Antibody Fv design against an Amycolatopsis DUF3558 domain-containing protein

Target sequence: MLAPKVSQPLTNTAPYVTDPCSALPISEIEKVGGKVKGTSIAESIVGKSCQWTFDGSTGNVSGGFYAGNKRGLNSLYLENQAGRLSTFQPHAPVEGYPAVVYSAGDEGAGSCALAVGVRDDLTYTVNTQLRTGNPALADPCKMAEQIAAAEITRLKAAS

Starting Fv: VH: QVQLKESGPGLVQPSQTLSLTCTVSGFYLTFTVINWVRQATGRGLEWMGGVDYFEDTYYNSALKSRLTITRDTSKSQVFLKMHSLQSEDTATYYCARENVRPFAAPEGMNAWGQGTTVTVSS VL: DIQMTQSPASLSASLGETVTIECRASEDVGKSLAWYQQKPGKSPQLLIYNADFLETGVPSRFSGSGSGTQYSLKINSLQSEDVASYFCQHYYGTPLTFGGGTKLELK

Co-folded model of the target and the binder:
Amino acid sequence: MLAPKVSQPLTNTAPYVTDPCSALPISEIEKVGGKVKGTSIAESIVGKSCQWTFDGSTGNVSGGFYAGNKRGLNSLYLENQAGRLSTFQPHAPVEGYPAVVYSAGDEGAGSCALAVGVRDDLTYTVNTQLRTGNPALADPCKMAEQIAAAEITRLKAAS
Amino acid sequence: QVQLKESGPGLVQPSQTLSLTCTVSGFYLTFTVINWVRQATGRGLEWMGGVDYFEDTYYNSALKSRLTITRDTSKSQVFLKMHSLQSEDTATYYCARENVRPFAAPEGMNAWGQGTTVTVSS
Amino acid sequence: DIQMTQSPASLSASLGETVTIECRASEDVGKSLAWYQQKPGKSPQLLIYNADFLETGVPSRFSGSGSGTQYSLKINSLQSEDVASYFCQHYYGTPLTFGGGTKLELK
Repeated sequence: MLAPKVSQPLTNTAPYVTDPCSALPISEIEKVGGKVKGTSIAESIVGKSCQWTFDGSTGNVSGGFYAGNKRGLNSLYLENQAGRLSTFQPHAPVEGYPAVVYSAGDEGAGSCALAVGVRDDLTYTVNTQLRTGNPALADPCKMAEQIAAAEITRLKAAS
Repeated sequence: QVQLKESGPGLVQPSQTLSLTCTVSGFYLTFTVINWVRQATGRGLEWMGGVDYFEDTYYNSALKSRLTITRDTSKSQVFLKMHSLQSEDTATYYCARENVRPFAAPEGMNAWGQGTTVTVSS
Repeated sequence: DIQMTQSPASLSASLGETVTIECRASEDVGKSLAWYQQKPGKSPQLLIYNADFLETGVPSRFSGSGSGTQYSLKINSLQSEDVASYFCQHYYGTPLTFGGGTKLELK
């Protein structure tokens, strides 16, 4: 309702909703965050994400298609309208898809949450949690943008 | 600063309903999962249930029949009601935040209240 | 439901020693595993999440490891302030479950 409509919905997301680590090779993550020591699938109430953990305890980043959030980006617009977000920043489109950077507070300096609306009812969401030593610590949102762009580019190429 | 604070009666009688309130500050409930965890004296930690930012609830199967968790984001409060109390429900009750970032993968319970002790007297 | 089995139930060690606490899950939890410290009379505090990632402010003498069904918490160079109970907990879906705890004491 409040969020921009997604004019070119991605339709090839289903395999990556259930297997989010197959959506991007580790090499795409390592380009932006340094060596990955491990990957895992994390399950939340809103869906599954792949979590990439960086070597040397310098942080992690996750990405997932949160199918449990059936309102897509609109949930963030509604929460912002209600005054329940600490930050809410509509972002320039990511590979032509509407996006929002947001926070609820208390996330810390190495954190960025970026949600990209790939359908009106679905986001690809990237969360960073970076620590001292990570090459992306100075600009965690740039890492999140790069990862989201890589995912969407791959999905567009495969469709 | 992030704080969670449990409040409610310290002493209740068997068969009564327990009502607890968790009041939070320093963050918004909007995209968090709040869990209730209890600890009986001499026992470990037991997850009771939680409420997510869609207000869906999840319960320990052993407690589900008598447990209700709700929230009011405008008041920054989460509520626990548990029916049919018995002496084995005597415990310290905690509320805890599961993660701070909206739509993030779970990262354990990274903020806990101080706990409130509930004694169910026979 | 995923059951967490923690060992040992209690442990005595001297200052400066290295101690290890084990946690086994009844099924693969995908590194969705946390460790908590609970000092006497206090609330639990998160030490480690995602099996091996240290929470902010936790001393580097704590470390976590493991995958699949087997996980460990290691405390190097034990300090007096490490006297506490330690719990593992999975968050690979609901219900969430804790290990039975390990009480750590000084000799």

The target is a DUF3558 domain-containing protein from Amycolatopsis, possibly just one domain of it. The site includes strands rich in small and polar residues, among them S49, Q51, S62, G63, N127 and Q129. It also takes in Y66 and Y102, helical L76 and E79, and loop stretches S44 to V46, G83 to L85 and A104 to E107.

H: and L: mark the binder's heavy and light chains, and unprefixed residues belong to the target. Numbering runs sequentially along each chain and follows no antibody scheme. All structures and binding outcomes here are computed, and none has been checked by experiment. Each trial modifies the best design so far and is compared with it. The starting Fv has no reliably modelled position on the target.

Trial 1. H:Y53N in CDR-H2 and H:R101Y in CDR-H3 together give a poorer predicted binder. One swap trades an aromatic ring for a small amide, and the other trades a positive charge for a ring. The Fv cannot be placed reliably before or after, so there are no contacts to explain the result. Neither swap is kept.

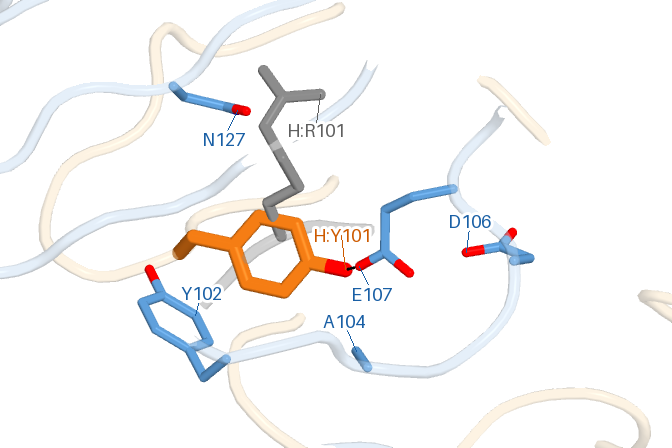
H:R101Y near Y102, D106 and E107, with the old binder overlaid on the new pose, the old side chain in gray, the new one in orange and target residues in blue. In every panel, a dashed line is a polar contact in that particular model; the discussion ignores those that don't recur across predictions.

Trial 2. H:Y28Q in CDR-H1 with H:A104M in CDR-H3 also ranks worse. The pair replaces a ring with a flexible polar side chain and a methyl group with a long hydrophobic one. The binding mode is still uncertain, and the loss cannot be assigned to either swap. The starting Fv remains the best design so far.

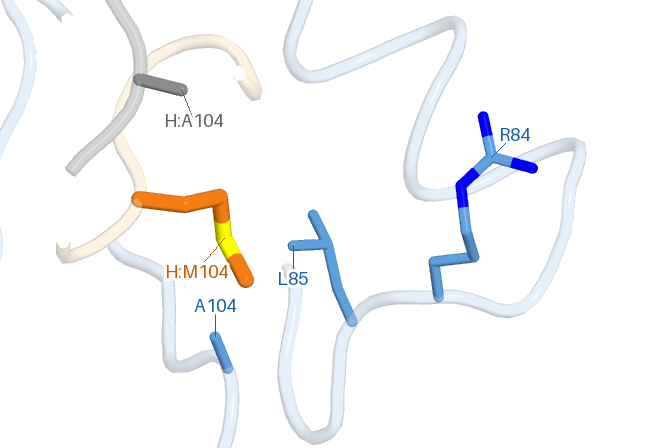
H:A104M with target residues R84, L85 and A104, the old binder overlaid on the new pose.

Trial 3. H:F103G, in the middle of CDR-H3, is predicted to be helpful. The Fv now takes a defined position, in which the backbone of H:G103 hydrogen bonds to S62 and to the backbone of G63. Such bonds require the loop to lie very close to the target's strand. Glycine probably allows this by removing a bulky ring and permitting backbone angles that other residues disfavor. The swap is carried forward.

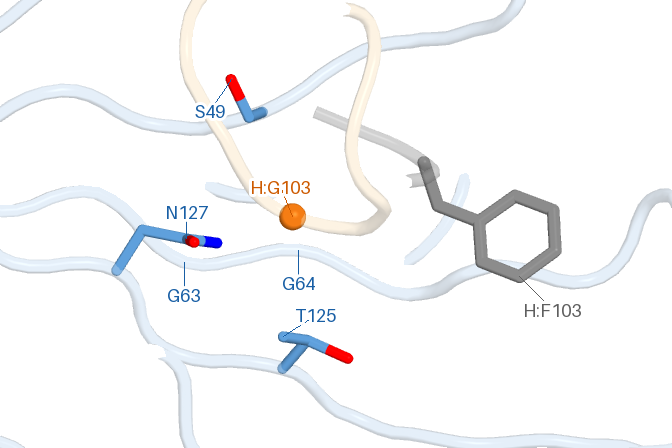
H:F103G beside S49, G63, G64, T125 and N127, with the old binder overlaid on the new pose.

Trial 4. H:G103F with H:A104I is a large predicted loss. In the best design so far, H:G103 bonds to S62 and G63, while H:A104 makes a backbone hydrogen bond to S49 and rests against N127. With both side chains enlarged, the Fv no longer docks convincingly. Crowding is a reasonable inference, although the trial does not separate the restored phenylalanine from the isoleucine. Both are discarded.

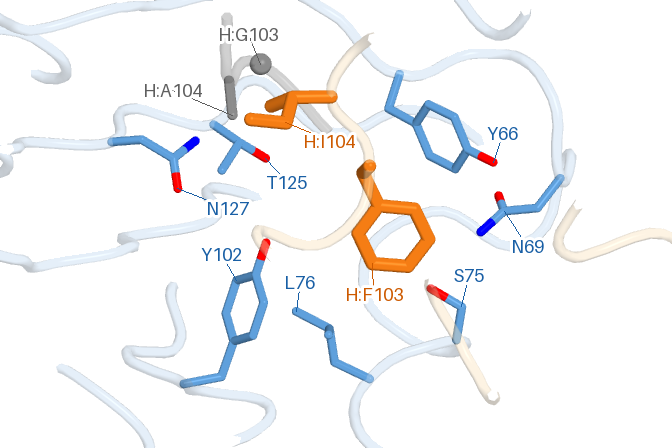
H:G103F and H:A104I with Y66, Y102, T125 and N127, the variant overlaid on the earlier design's pose.

Trial 5. H:Y53F together with H:A104I ranks far worse. H:Y53 lies against Y66 and hydrogen bonds to it, and phenylalanine keeps the ring but lacks the hydroxyl. Isoleucine again adds bulk where H:A104 meets S49 and N127. The variant has no dependable pose, and either swap could be responsible, so neither is retained.

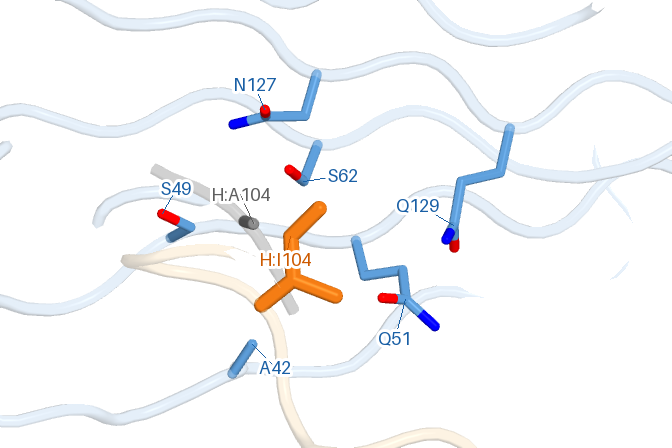
H:A104I among A42, S49, Q51, S62, N127 and Q129.

Trial 6. H:A104V alone is predicted to be very harmful. Valine adds only two methyl groups, yet the defined binding mode disappears, and with it the modelled contacts to S49 and N127. A side chain that branches so near the backbone may keep the loop from settling close enough to bond to S49. Alanine stays.

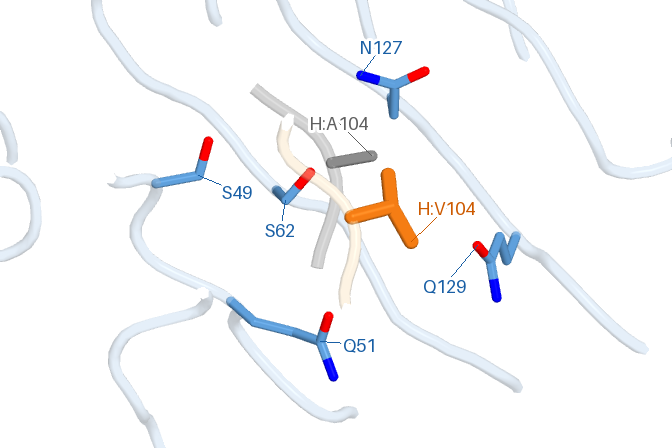
H:A104V with S49, Q51, S62, N127 and Q129.

Trial 7. H:A104I, now on its own, gives a much poorer predicted binder. As with valine, a pose with alanine against S49 and N127 gives way to an uncertain one. Isoleucine is therefore sufficient to cause a large loss, and trials 4 and 5 say little about their other swaps. This polar patch seems to have no room for extra hydrophobic bulk, and the swap is dropped.

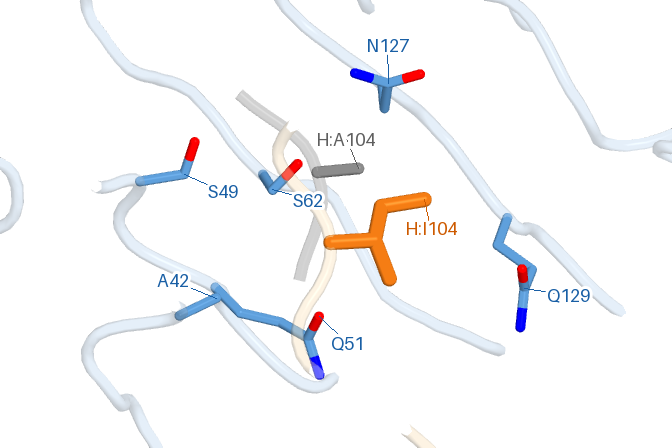
H:A104I shown with A42, S49, Q51, S62, N127 and Q129.

Trial 8. H:R101K combined with H:A104D is expected to hurt badly. H:R101 lies against E107 and forms a salt bridge with it. Lysine keeps the charge but offers fewer hydrogen bond donors, while aspartate brings both size and a negative charge to the spot beside S49 and N127. The Fv again loses its defined placement. This fits a tight space at H:104, but the lysine may also contribute. The trial 3 design remains the best so far.

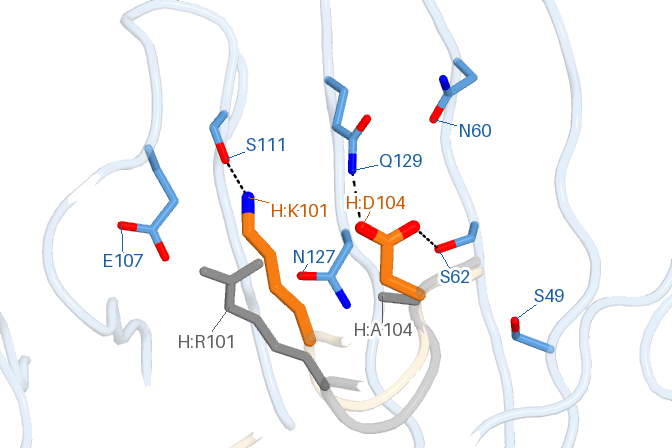
H:R101K and H:A104D with S49, S62, E107, N127 and Q129.

Trial 9. H:T30A in CDR-H1 with H:V100Y in CDR-H3 is a predicted loss. H:T30 contacts E79 and hydrogen bonds both to it and to the backbone of R84, and H:V100 sits against V46. Alanine has no hydroxyl to offer, and tyrosine may be too large for the valine's place. No trustworthy pose remains to tell these explanations apart, and the pair is set aside.

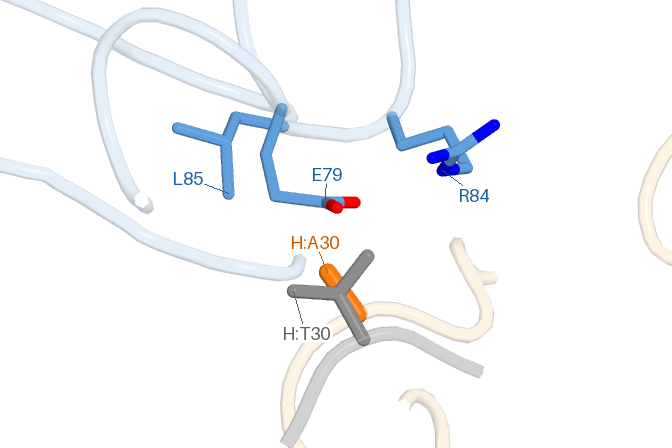
H:T30A next to E79, R84 and L85.

Trial 10. H:F54L in CDR-H2 with H:N99R in CDR-H3 gives a far better predicted binder. H:N99 has no consistent contact with the target, whereas H:R99 forms salt bridges with D106 and E107, lies along E107 and hydrogen bonds to the backbones of G105 and D106. Arginine's reach, charge and multiple donors suit this acidic loop well. H:L54 gives up the phenylalanine's contacts with Y66, G68 and N69 and makes no lasting ones of its own. Elsewhere, H:F31 comes against Y66 and H:A105 loses its contact with Q51. The arginine's bonds are a plausible source of the gain, but neither swap is tested alone. Both are carried forward.

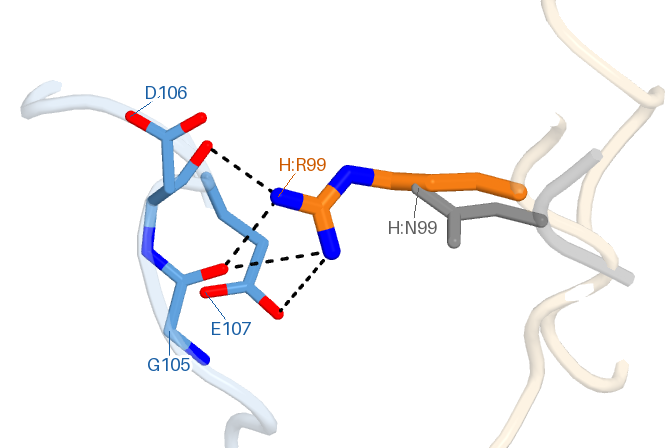
H:N99R with G105, D106 and E107.

Trial 11. H:T32V in CDR-H1 and L:T94K in CDR-L3 together rank better. The first replaces a hydroxyl with a methyl group, and the second adds a positive charge. Neither position touches the target consistently before or after, so the contacts do not explain the gain. Both swaps join the best design so far.

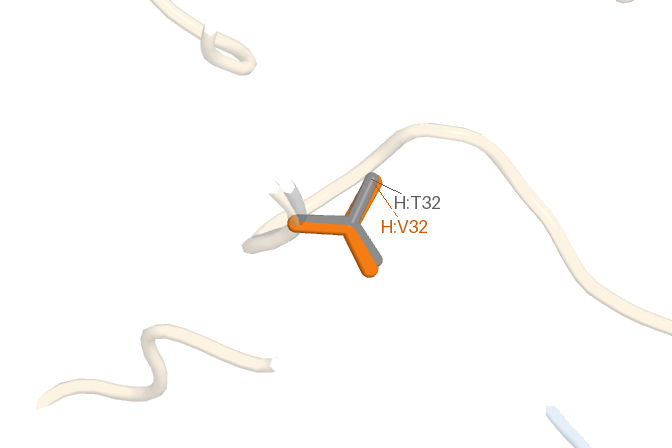
H:T32V, with no target residue close enough to be drawn.

Trial 12. H:P102G with H:A105S, both in CDR-H3, is a large predicted loss. H:P102 rests on Y66 and makes a backbone hydrogen bond to N127, but the glycine bonds to Y102 instead. H:S105 bonds to S62 in place of the alanine's backbone bond to S49. The whole pose shifts: H:V2 leaves D106, H:F27 leaves G105 and H:Y28 leaves L85, while H:F31 meets L85 and A104 and H:L54 meets I45. The new contacts apparently do not make up for the old ones, and the pair is rejected.

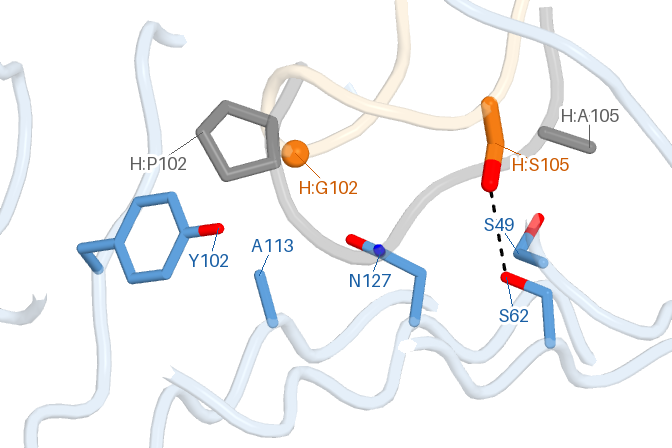
H:P102G and H:A105S with S49, S62, Y102 and N127, the old binder overlaid on the new pose.

Trial 13. H:A104V plus H:P106A, again in CDR-H3, ranks far worse. This time the variant has a defined pose, in which H:V104 still touches N127 but lacks the backbone bond to S49. H:P106 sits against S44, whereas the alanine only grazes A42 and E43. CDR-H1 also rearranges. H:F27 parts from G105, H:Y28 loses its backbone bond with the target's A104, and H:T30 trades close contact with E79 for R84, as H:F31 reaches L85. The missing S49 bond supports the idea that valine obstructs a close approach, though the proline's share of the loss is unknown. Neither swap is kept.

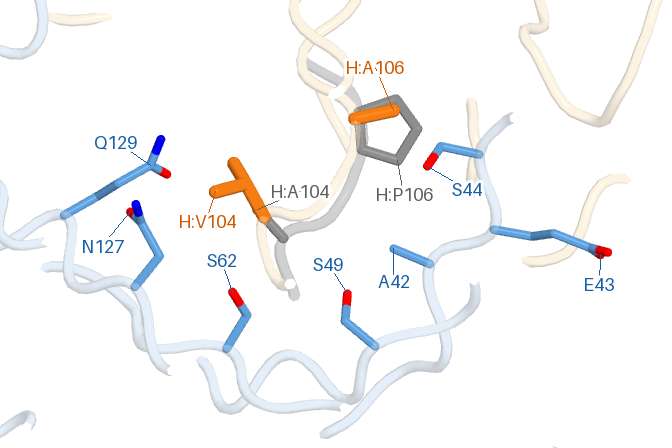
H:A104V and H:P106A with A42, E43, S44, S49 and N127.

Trial 14. H:P102G alone is predicted to be strongly harmful. As in trial 12, the Y66 contact and N127 bond give way to a backbone bond with Y102, and H:V2, H:F27 and H:Y28 lose their contacts with D106, G105 and L85. H:F31 gains L85 and A104, and H:Y58 gains I45. Removing the proline is thus enough for a large loss without H:A105S. Its ring probably both fills the space against Y66 and holds CDR-H3 in shape. The proline stays.

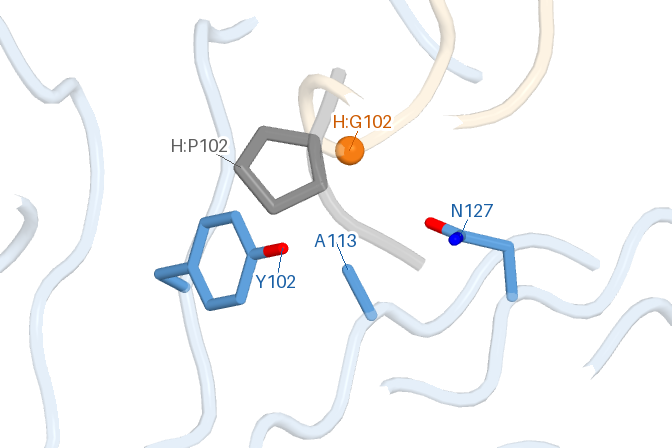
H:P102G with Y102, A113 and N127, the old binder overlaid on the new pose.

The best design overall comes from trial 11 and carries H:T32V, H:F54L, H:N99R, H:F103G and L:T94K. It ranks far better than the start, and its interface is predicted with confidence.

Final Fv: VH: QVQLKESGPGLVQPSQTLSLTCTVSGFYLTFVVINWVRQATGRGLEWMGGVDYLEDTYYNSALKSRLTITRDTSKSQVFLKMHSLQSEDTATYYCARERVRPGAAPEGMNAWGQGTTVTVSS VL: DIQMTQSPASLSASLGETVTIECRASEDVGKSLAWYQQKPGKSPQLLIYNADFLETGVPSRFSGSGSGTQYSLKINSLQSEDVASYFCQHYYGKPLTFGGGTKLELK

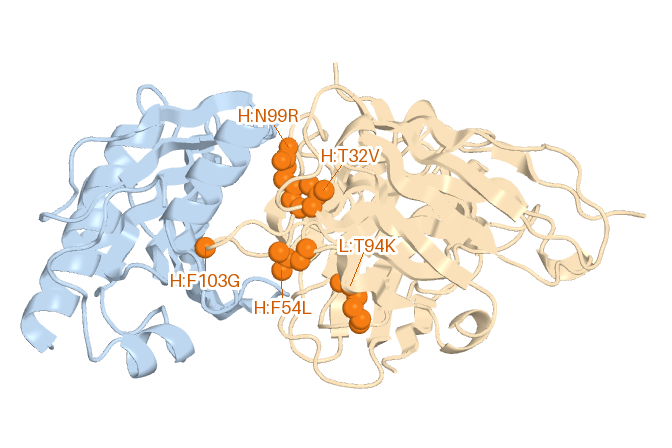
The final complex, with the target in pale blue, the binder in pale orange and side chains that differ from the start as orange spheres.

The predictions favor a CDR-H3 that lays its backbone directly against the target's strands, bonding to N127, G63 and S49. Single swaps support proline at H:102, glycine at H:103 and alanine at H:104. H:A105 and H:P106 continue that contact, though they are changed only in pairs. The predictions also favor positive charge facing D106 and E107, with H:R99 bridging both and H:R97 bridging D106.

Around this core, the modelled interface uses aromatic residues and hydrogen bond partners, none tested alone. H:Y28 lies along R84 to S86, H:F31 against L76 and Y102, and H:Y53 against V46 with a bond to Y66. H:T30 bonds to E79 and the R84 backbone. On the light chain, L:Y49 bonds to Q129, L:N50 to Q51 and L:L54 to R131, while L:F53 covers G59, N60 and R131.

The changes to avoid, as far as the predictions go, are a bulky ring at H:103, larger and especially branched side chains at H:104, and glycine at H:102.